Designing an antibody Fv against a phloem protein 2-like target

Our target was Protein PHLOEM PROTEIN 2-LIKE A9-like, from malvids, or possibly one domain of it. Its site combined strands and loops, with aromatic and other hydrophobic side chains lying beside several lysines.

Target sequence: MKQNRRQWNGTRSNDPVELVQVCWLEVTGSVEVKHGKKYQIGFKISLKADAFGWGGCPVFMMAKLGKKGKYTSRKMKPLDHLGKEAAEIPDEKVEILVPEQGENQLYFGLYEVWNGKWKGGLLIHHAFIREVK

The binder was an antibody Fv, which began as follows: VH: QVQLVQSGAELKKPGASVKLSCKASGYTSTSNWISWVKQATGQGLEWIGEILPGDGITYYNEKFKGRATLTADKSTSTAYMELRSLRSEDSAVYFCARFDNEDLAYIWGTGTTVTVSS VL: DIQMTQSPSSLSASVGDRVTITCKASDHLGIFFAWYQQKPGQAPRLLISGGDNLATGVPSRFSGSGTGKDYTLTISSLQPEDFATYYCQQFSGSHETFGGGTKVEIK

Backbone model:
Amino acid sequence: MKQNRRQWNGTRSNDPVELVQVCWLEVTGSVEVKHGKKYQIGFKISLKADAFGWGGCPVFMMAKLGKKGKYTSRKMKPLDHLGKEAAEIPDEKVEILVPEQGENQLYFGLYEVWNGKWKGGLLIHHAFIREVK
Amino acid sequence: QVQLVQSGAELKKPGASVKLSCKASGYTSTSNWISWVKQATGQGLEWIGEILPGDGITYYNEKFKGRATLTADKSTSTAYMELRSLRSEDSAVYFCARFDNEDLAYIWGTGTTVTVSS
Amino acid sequence: DIQMTQSPSSLSASVGDRVTITCKASDHLGIFFAWYQQKPGQAPRLLISGGDNLATGVPSRFSGSGTGKDYTLTISSLQPEDFATYYCQQFSGSHETFGGGTKVEIK
């Protein structure tokens, strides 16, 4: 049985990363953010025409401040509703308020853990962290 | 604080149907998954299925597929579970549980006792 | 489906004892794991999320550890109000499952 895990170390790429054949999803990153600001967090992704295995599998968007911080999360609908055009997820945006003091290293991730089925054909274009008013 | 208030106890005969409700009070959201869980007297917890109320997307434990139906009414922040063709082994407490974005876990409703007897 | 093997199924202990309950998953769960307490006639109550995060309002004598497949709930000094049944839960896949439960009886 083949198990695969991807980590996004905060480095951005112009080319999408393809998950060709995996048994779970774990894409993570971190970035320093400004105190006292609110940020919207998400991913821009698409599915190839031959994508498979993403139906029936809940996906979690996770974020925290500091390595030992408590997660803010969103349990999302399965990704099989997506098409070939890149789209932002989650549909209902995840936001995090950075306190005026303390931890300002933002850790975030997109997770779908083992469900006994292989999956593939997901393209991850980039993560985004946007300051919001 | 959000609470999940479930409908009152039900007494049913074998072969009947029951429709249970689970109302979120305090504040409404269509983006939180609602799971349903069975607990027969003196037994453990058994997952029935889940629904995403905003989209109507459902998933079922195969054991209950075909007999259980999950629905939601967004306007009243209420989820429903209908269980058909009741049998004596369906006698149990039925819980709803809502995914909590802050705790990465589910918070549980008050439970509804269903008794199936001839 | 991910199977959850919880042990022991029951135990008896005295007030002040250290109690350890374990769950083993058939596949990796990561942080998609929780511990619940259920007292007679009540709904389950969240104790630990993500394997080790103590829920708000839960006494510090409760702690969780583990990642991957092996998880432990510890009660460092058992109190009379801790008489209950404890359940582990995985929610990482399309089919949520629970451990069989551990009934903790106070001697």

HC and LC mark its heavy and light chains, each numbered sequentially. On the target, strands carried F60, M62, S73, K75 and Y111, while loops supplied P58, K70, Y71, K77 and V113. Every structure and every change in binding here was computed, with nothing measured at the bench. Each candidate was built from the best design so far, the incumbent, and compared with it.

1. It was through LC F32->L that the binder was first modified, and its predicted affinity fell sharply. This CDR-L1 phenylalanine had rested against target F60, Y111 and V113; with leucine, the antibody could not be placed reliably. Leucine is hydrophobic too, so the patch probably needed the reach and flat face of a ring.

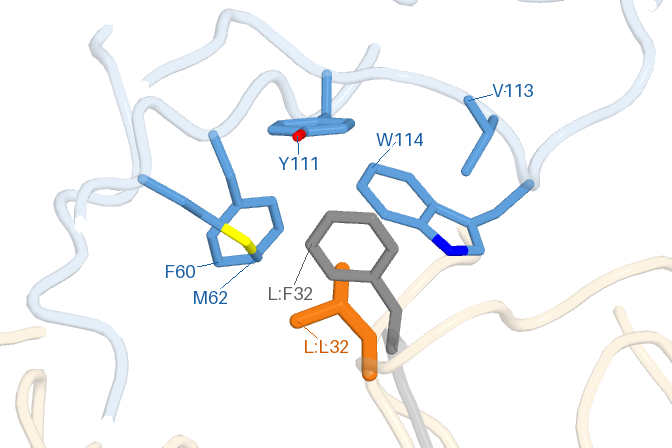
LC F32->L, with the old side chain in gray, the new one in orange, and target F60, M62, Y111, V113 and W114 in blue. Only one of the repeated predictions is pictured each time, with dashes for its possible hydrogen bonds; the description keeps to bonds found in a majority of the models.

2. If you made LC F32->Y instead, predicted binding went far down. The ring that had met target F60, Y111 and V113 was still there, yet no trustworthy complex emerged. Tyrosine adds only a hydroxyl, which suggested that this hydrophobic patch lacked either room or a hydrogen-bonding partner for it.

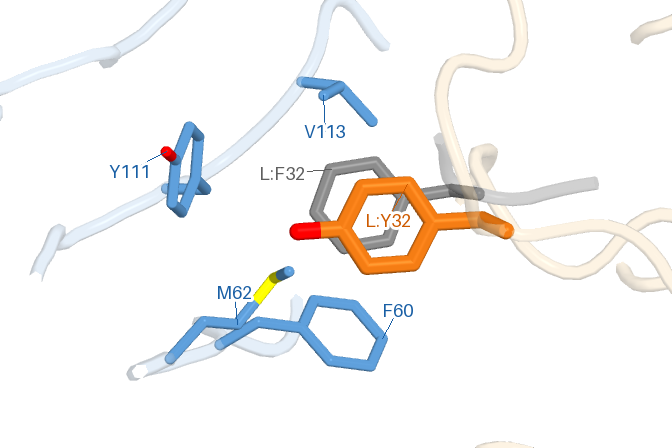
LC F32->Y beside target F60, M62, Y111 and V113.

3. The HC W33->Q variant was one to drop, predicted to bind far worse. In CDR-H1, the tryptophan had lain along target K75, M76, K77 and P78 and hydrogen-bonded to the K75 backbone. Glutamine left the binding mode uncertain. It can donate a hydrogen bond too, but presumably could not make up for the broad indole surface.

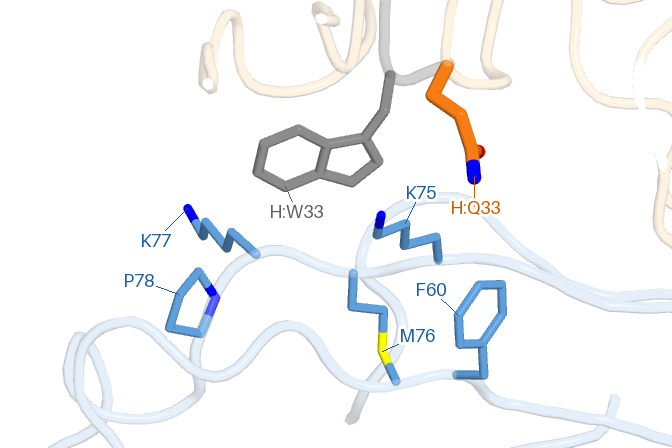
HC W33->Q with target F60 and K75 through P78.

4. Owing to HC S31->T / HC W33->L / LC H28->F / LC S94->P, the modelled complex weakened greatly. HC S31 had hydrogen-bonded to target E92, HC W33 had covered target K75 through P78, LC H28 had leaned on target W24, and LC S94, in CDR-L3, had grazed target G56 and P58. No dependable arrangement remained. Losing the tryptophan was a natural suspect, but the blame could not be divided. The starting design remained the incumbent.

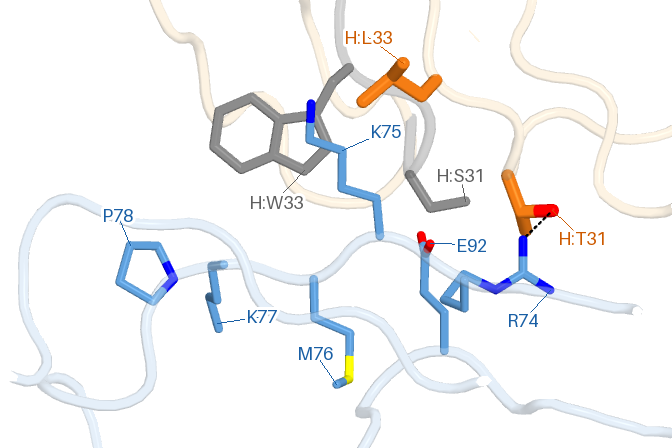
HC S31->T / HC W33->L near target R74 through P78 and E92.

5. Under LC L29->I, predicted binding was better, and this candidate became the incumbent. Either isomer at this CDR-L1 position only brushed target V113, so local contacts did not explain the gain. Elsewhere, HC W33 and HC Y59 settled against target P58, the latter leaving target P78, and LC T56 gained a hydrogen bond to target K70. Branching closer to the backbone may have adjusted how the Fv sat.

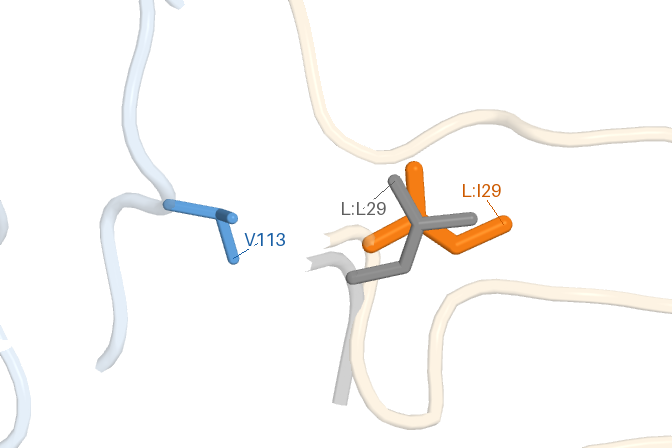
LC L29->I and target V113.

6. If HC E102->M went ahead, the incumbent was expected to remain much the better binder. This CDR-H3 glutamate had made only glancing contact with target Y71, yet methionine left no convincing placement. That contact hardly explained the loss; perhaps the negative charge mattered near such a lysine-rich surface.

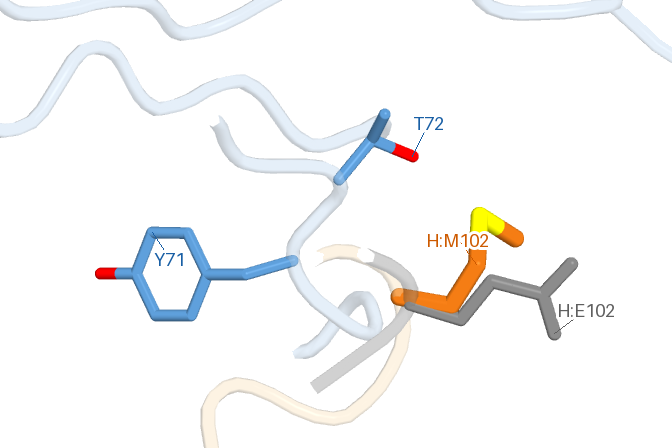
HC E102->M alongside target Y71 and T72.

7. It was through HC N101->K that the binder was next modified, and its computed affinity fell steeply. The CDR-H3 asparagine had joined target S73 through a backbone-to-backbone hydrogen bond, whereas lysine found no lasting partner. LC H28 also parted from target W24, and LC T56 from target K70. Since lysine has the same backbone, its length or positive charge probably disturbed the loop's fit against this basic site.

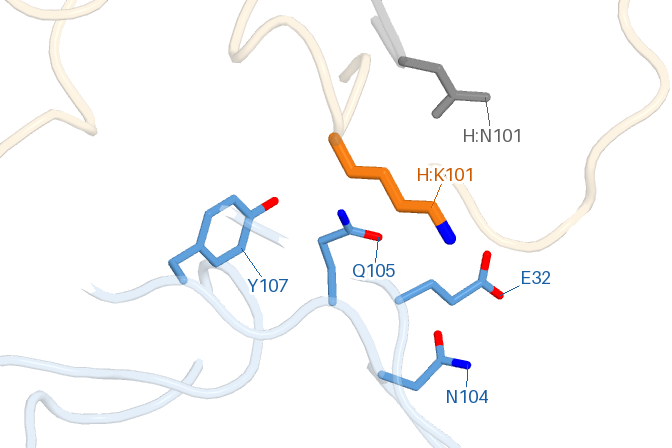
HC N101->K, with the old binder laid onto the new pose, and target E32, N104, Q105 and Y107.

8. If you made HC D100->W, predicted binding went down. Aspartate and tryptophan alike merely skimmed target S73 from CDR-H3. HC Y27 gained a hydrogen bond to target E92, and HC W33 reached target P78 and the M76 backbone. However, HC W33 and HC Y59 left target P58, and HC Y106 lost its hydrogen bond to target K75. The extra bulk seemed to shift the interface unprofitably, and aspartate stayed.

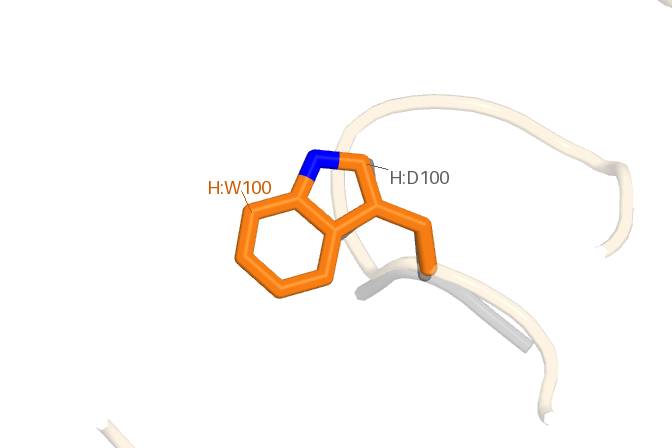
HC D100->W, with no target residue close enough to be drawn.

9. The HC L104->F variant was a keeper, predicted to bind better. Leucine in CDR-H3 had sat against target M62 and Y71; phenylalanine held both and also reached F60, plausibly because a larger, flat side chain filled this aromatic patch better. HC N101 engaged target S73 more fully, and LC D27 hydrogen-bonded to target N115. This new incumbent gave up the packing of LC S92 against target V113 and the salt bridge from LC E96 to target K75.

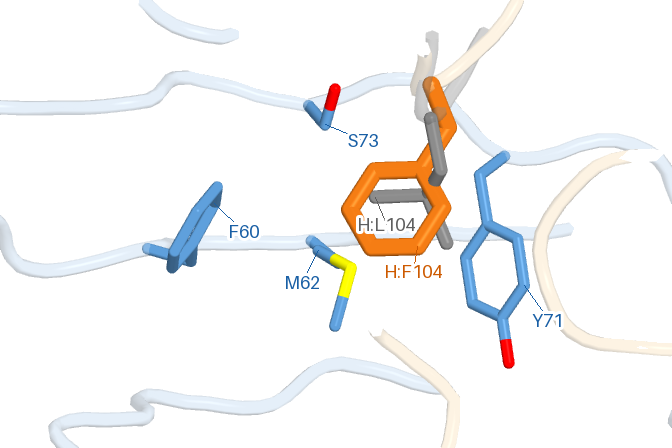
HC L104->F among target F60, M62, Y71 and S73.

10. Owing to HC D103->E / LC I31->V / LC L54->F / LC S92->G, the modelled complex strengthened, and all were carried forward. In CDR-H3, glutamate formed a salt bridge with target K70, which the shorter aspartate had only grazed in the incumbent. The smaller CDR-L1 valine just brushed target M62, where isoleucine had pressed against M62 and Y71. In CDR-L2, LC F54 kept leucine's backbone hydrogen bond to target K70. The CDR-L3 glycine lightly touched target C57, P58, F60 and V113, against serine's C57, V113 and W114. LC D27 lost its bond to target N115. The salt bridge offered an attractive explanation, but no replacement was tested alone.

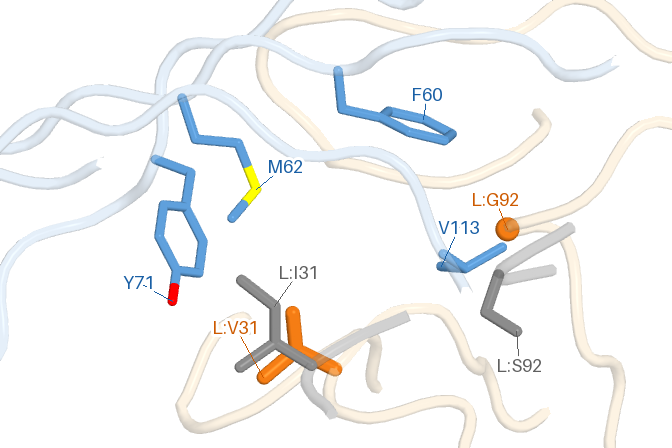
LC S92->G / LC I31->V with target F60, M62, Y71 and V113.

11. Under LC I29->V, predicted binding was essentially unaffected. By now the CDR-L1 isoleucine had no consistent target contact, and valine only skimmed target W24. Both branch near the backbone, which may have made them interchangeable here. The incumbent kept its isoleucine.

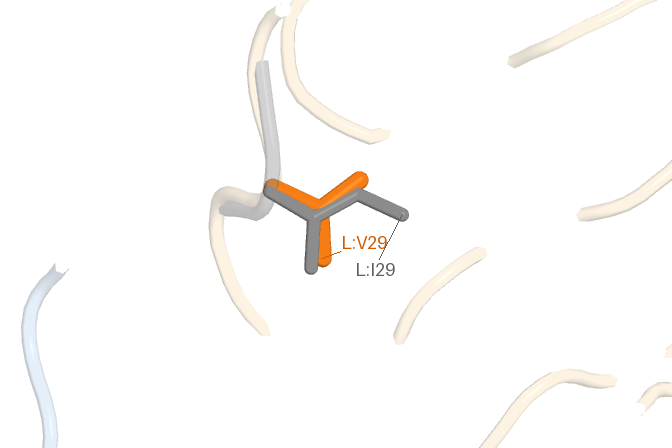
LC I29->V, with no target residue within drawing distance.

12. If HC T30->K went ahead, the incumbent was expected to be roughly matched as a binder. Threonine in CDR-H1 had faintly touched target R74 and E92, while lysine made no persistent contact. This position was apparently peripheral enough to tolerate a positive charge, but with nothing gained, threonine stayed.

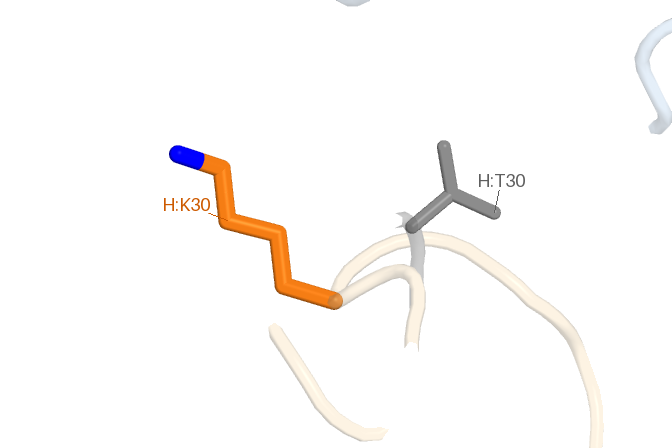
HC T30->K, with the old binder laid onto the new pose and no target residue near enough to draw.

13. It was through HC W33->D that the binder was then modified, and its predicted affinity fell. Tryptophan had covered target P58 and K75 and hydrogen-bonded to the K75 backbone. Aspartate stayed against K75 and formed a salt bridge, but surrendered P58 and the backbone bond. Meanwhile HC D55 and LC V31 gained packing against target K77 and M62, respectively, and HC N101 left target R74. Charge pairing seemed an incomplete substitute for the indole, which stayed. Glutamine had fared worse, though in a different background.

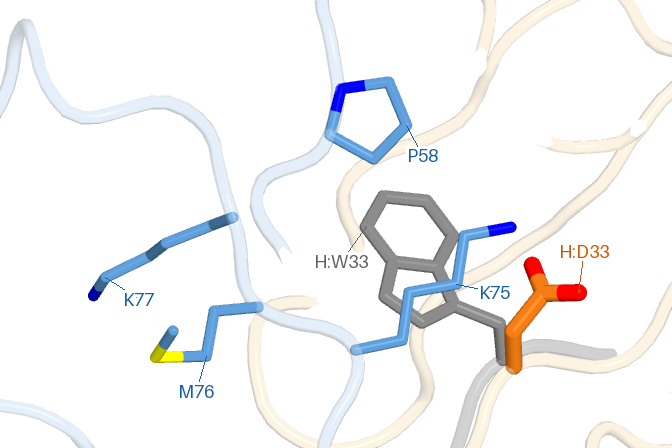
HC W33->D next to target P58, K75, M76 and K77.

14. If you made HC S31->N, predicted binding stayed about the same. The CDR-H1 serine had only a marginal contact with target E92; asparagine hydrogen-bonded to it through the binder's backbone, while HC N101 lost its packing against target R74. These changes may have cancelled, or both may have mattered little. The incumbent stood.

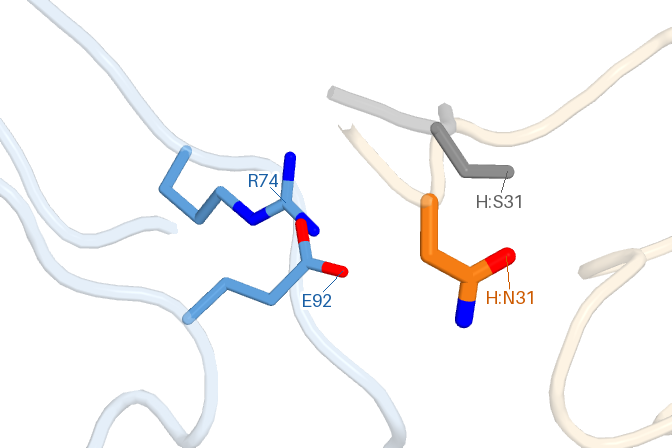
HC S31->N near target R74 and E92.

The best design overall was candidate 10, carrying HC D103->E / HC L104->F / LC L29->I / LC I31->V / LC L54->F / LC S92->G. It was predicted to bind far better than the start, with a confidently modelled interface.

Final sequence: VH: QVQLVQSGAELKKPGASVKLSCKASGYTSTSNWISWVKQATGQGLEWIGEILPGDGITYYNEKFKGRATLTADKSTSTAYMELRSLRSEDSAVYFCARFDNEEFAYIWGTGTTVTVSS VL: DIQMTQSPSSLSASVGDRVTITCKASDHIGVFFAWYQQKPGQAPRLLISGGDNFATGVPSRFSGSGTGKDYTLTISSLQPEDFATYYCQQFGGSHETFGGGTKVEIK

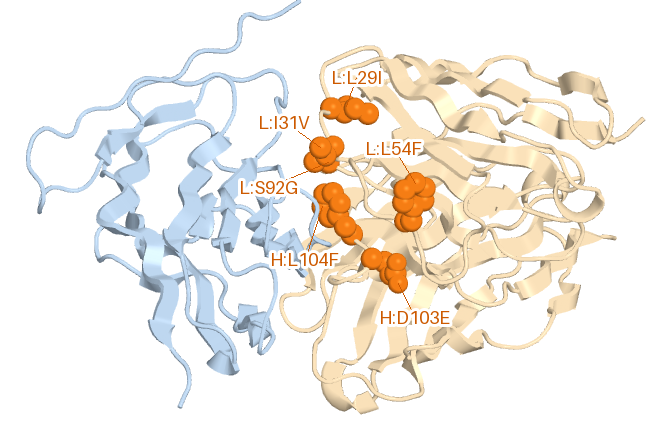
The whole final complex, with the target in pale blue, the binder in pale orange, and side chains that differ from the start as orange spheres.

So what did this target want? The predictions favored aromatic surfaces on its hydrophobic patch: LC F32 against target F60, M62, Y111 and V113, and HC F104 against target M62 and Y71. They also favored tryptophan at HC 33, spanning target P58 and K75, and, for less obvious reasons, isoleucine or valine at LC 29.

Around those rings, the favored design met lysines with acids: HC E50 paired with target K75, HC D55 with target K77, and HC E103 with target K70, although none was tested separately. Along the target's strand, it kept HC N101 against S73 and HC E102 hydrogen-bonded to T72. The predictions argued against shrinking or hydroxylating LC F32, trading away the HC W33 ring, or putting tryptophan at HC 100, lysine at HC 101 or methionine at HC 102.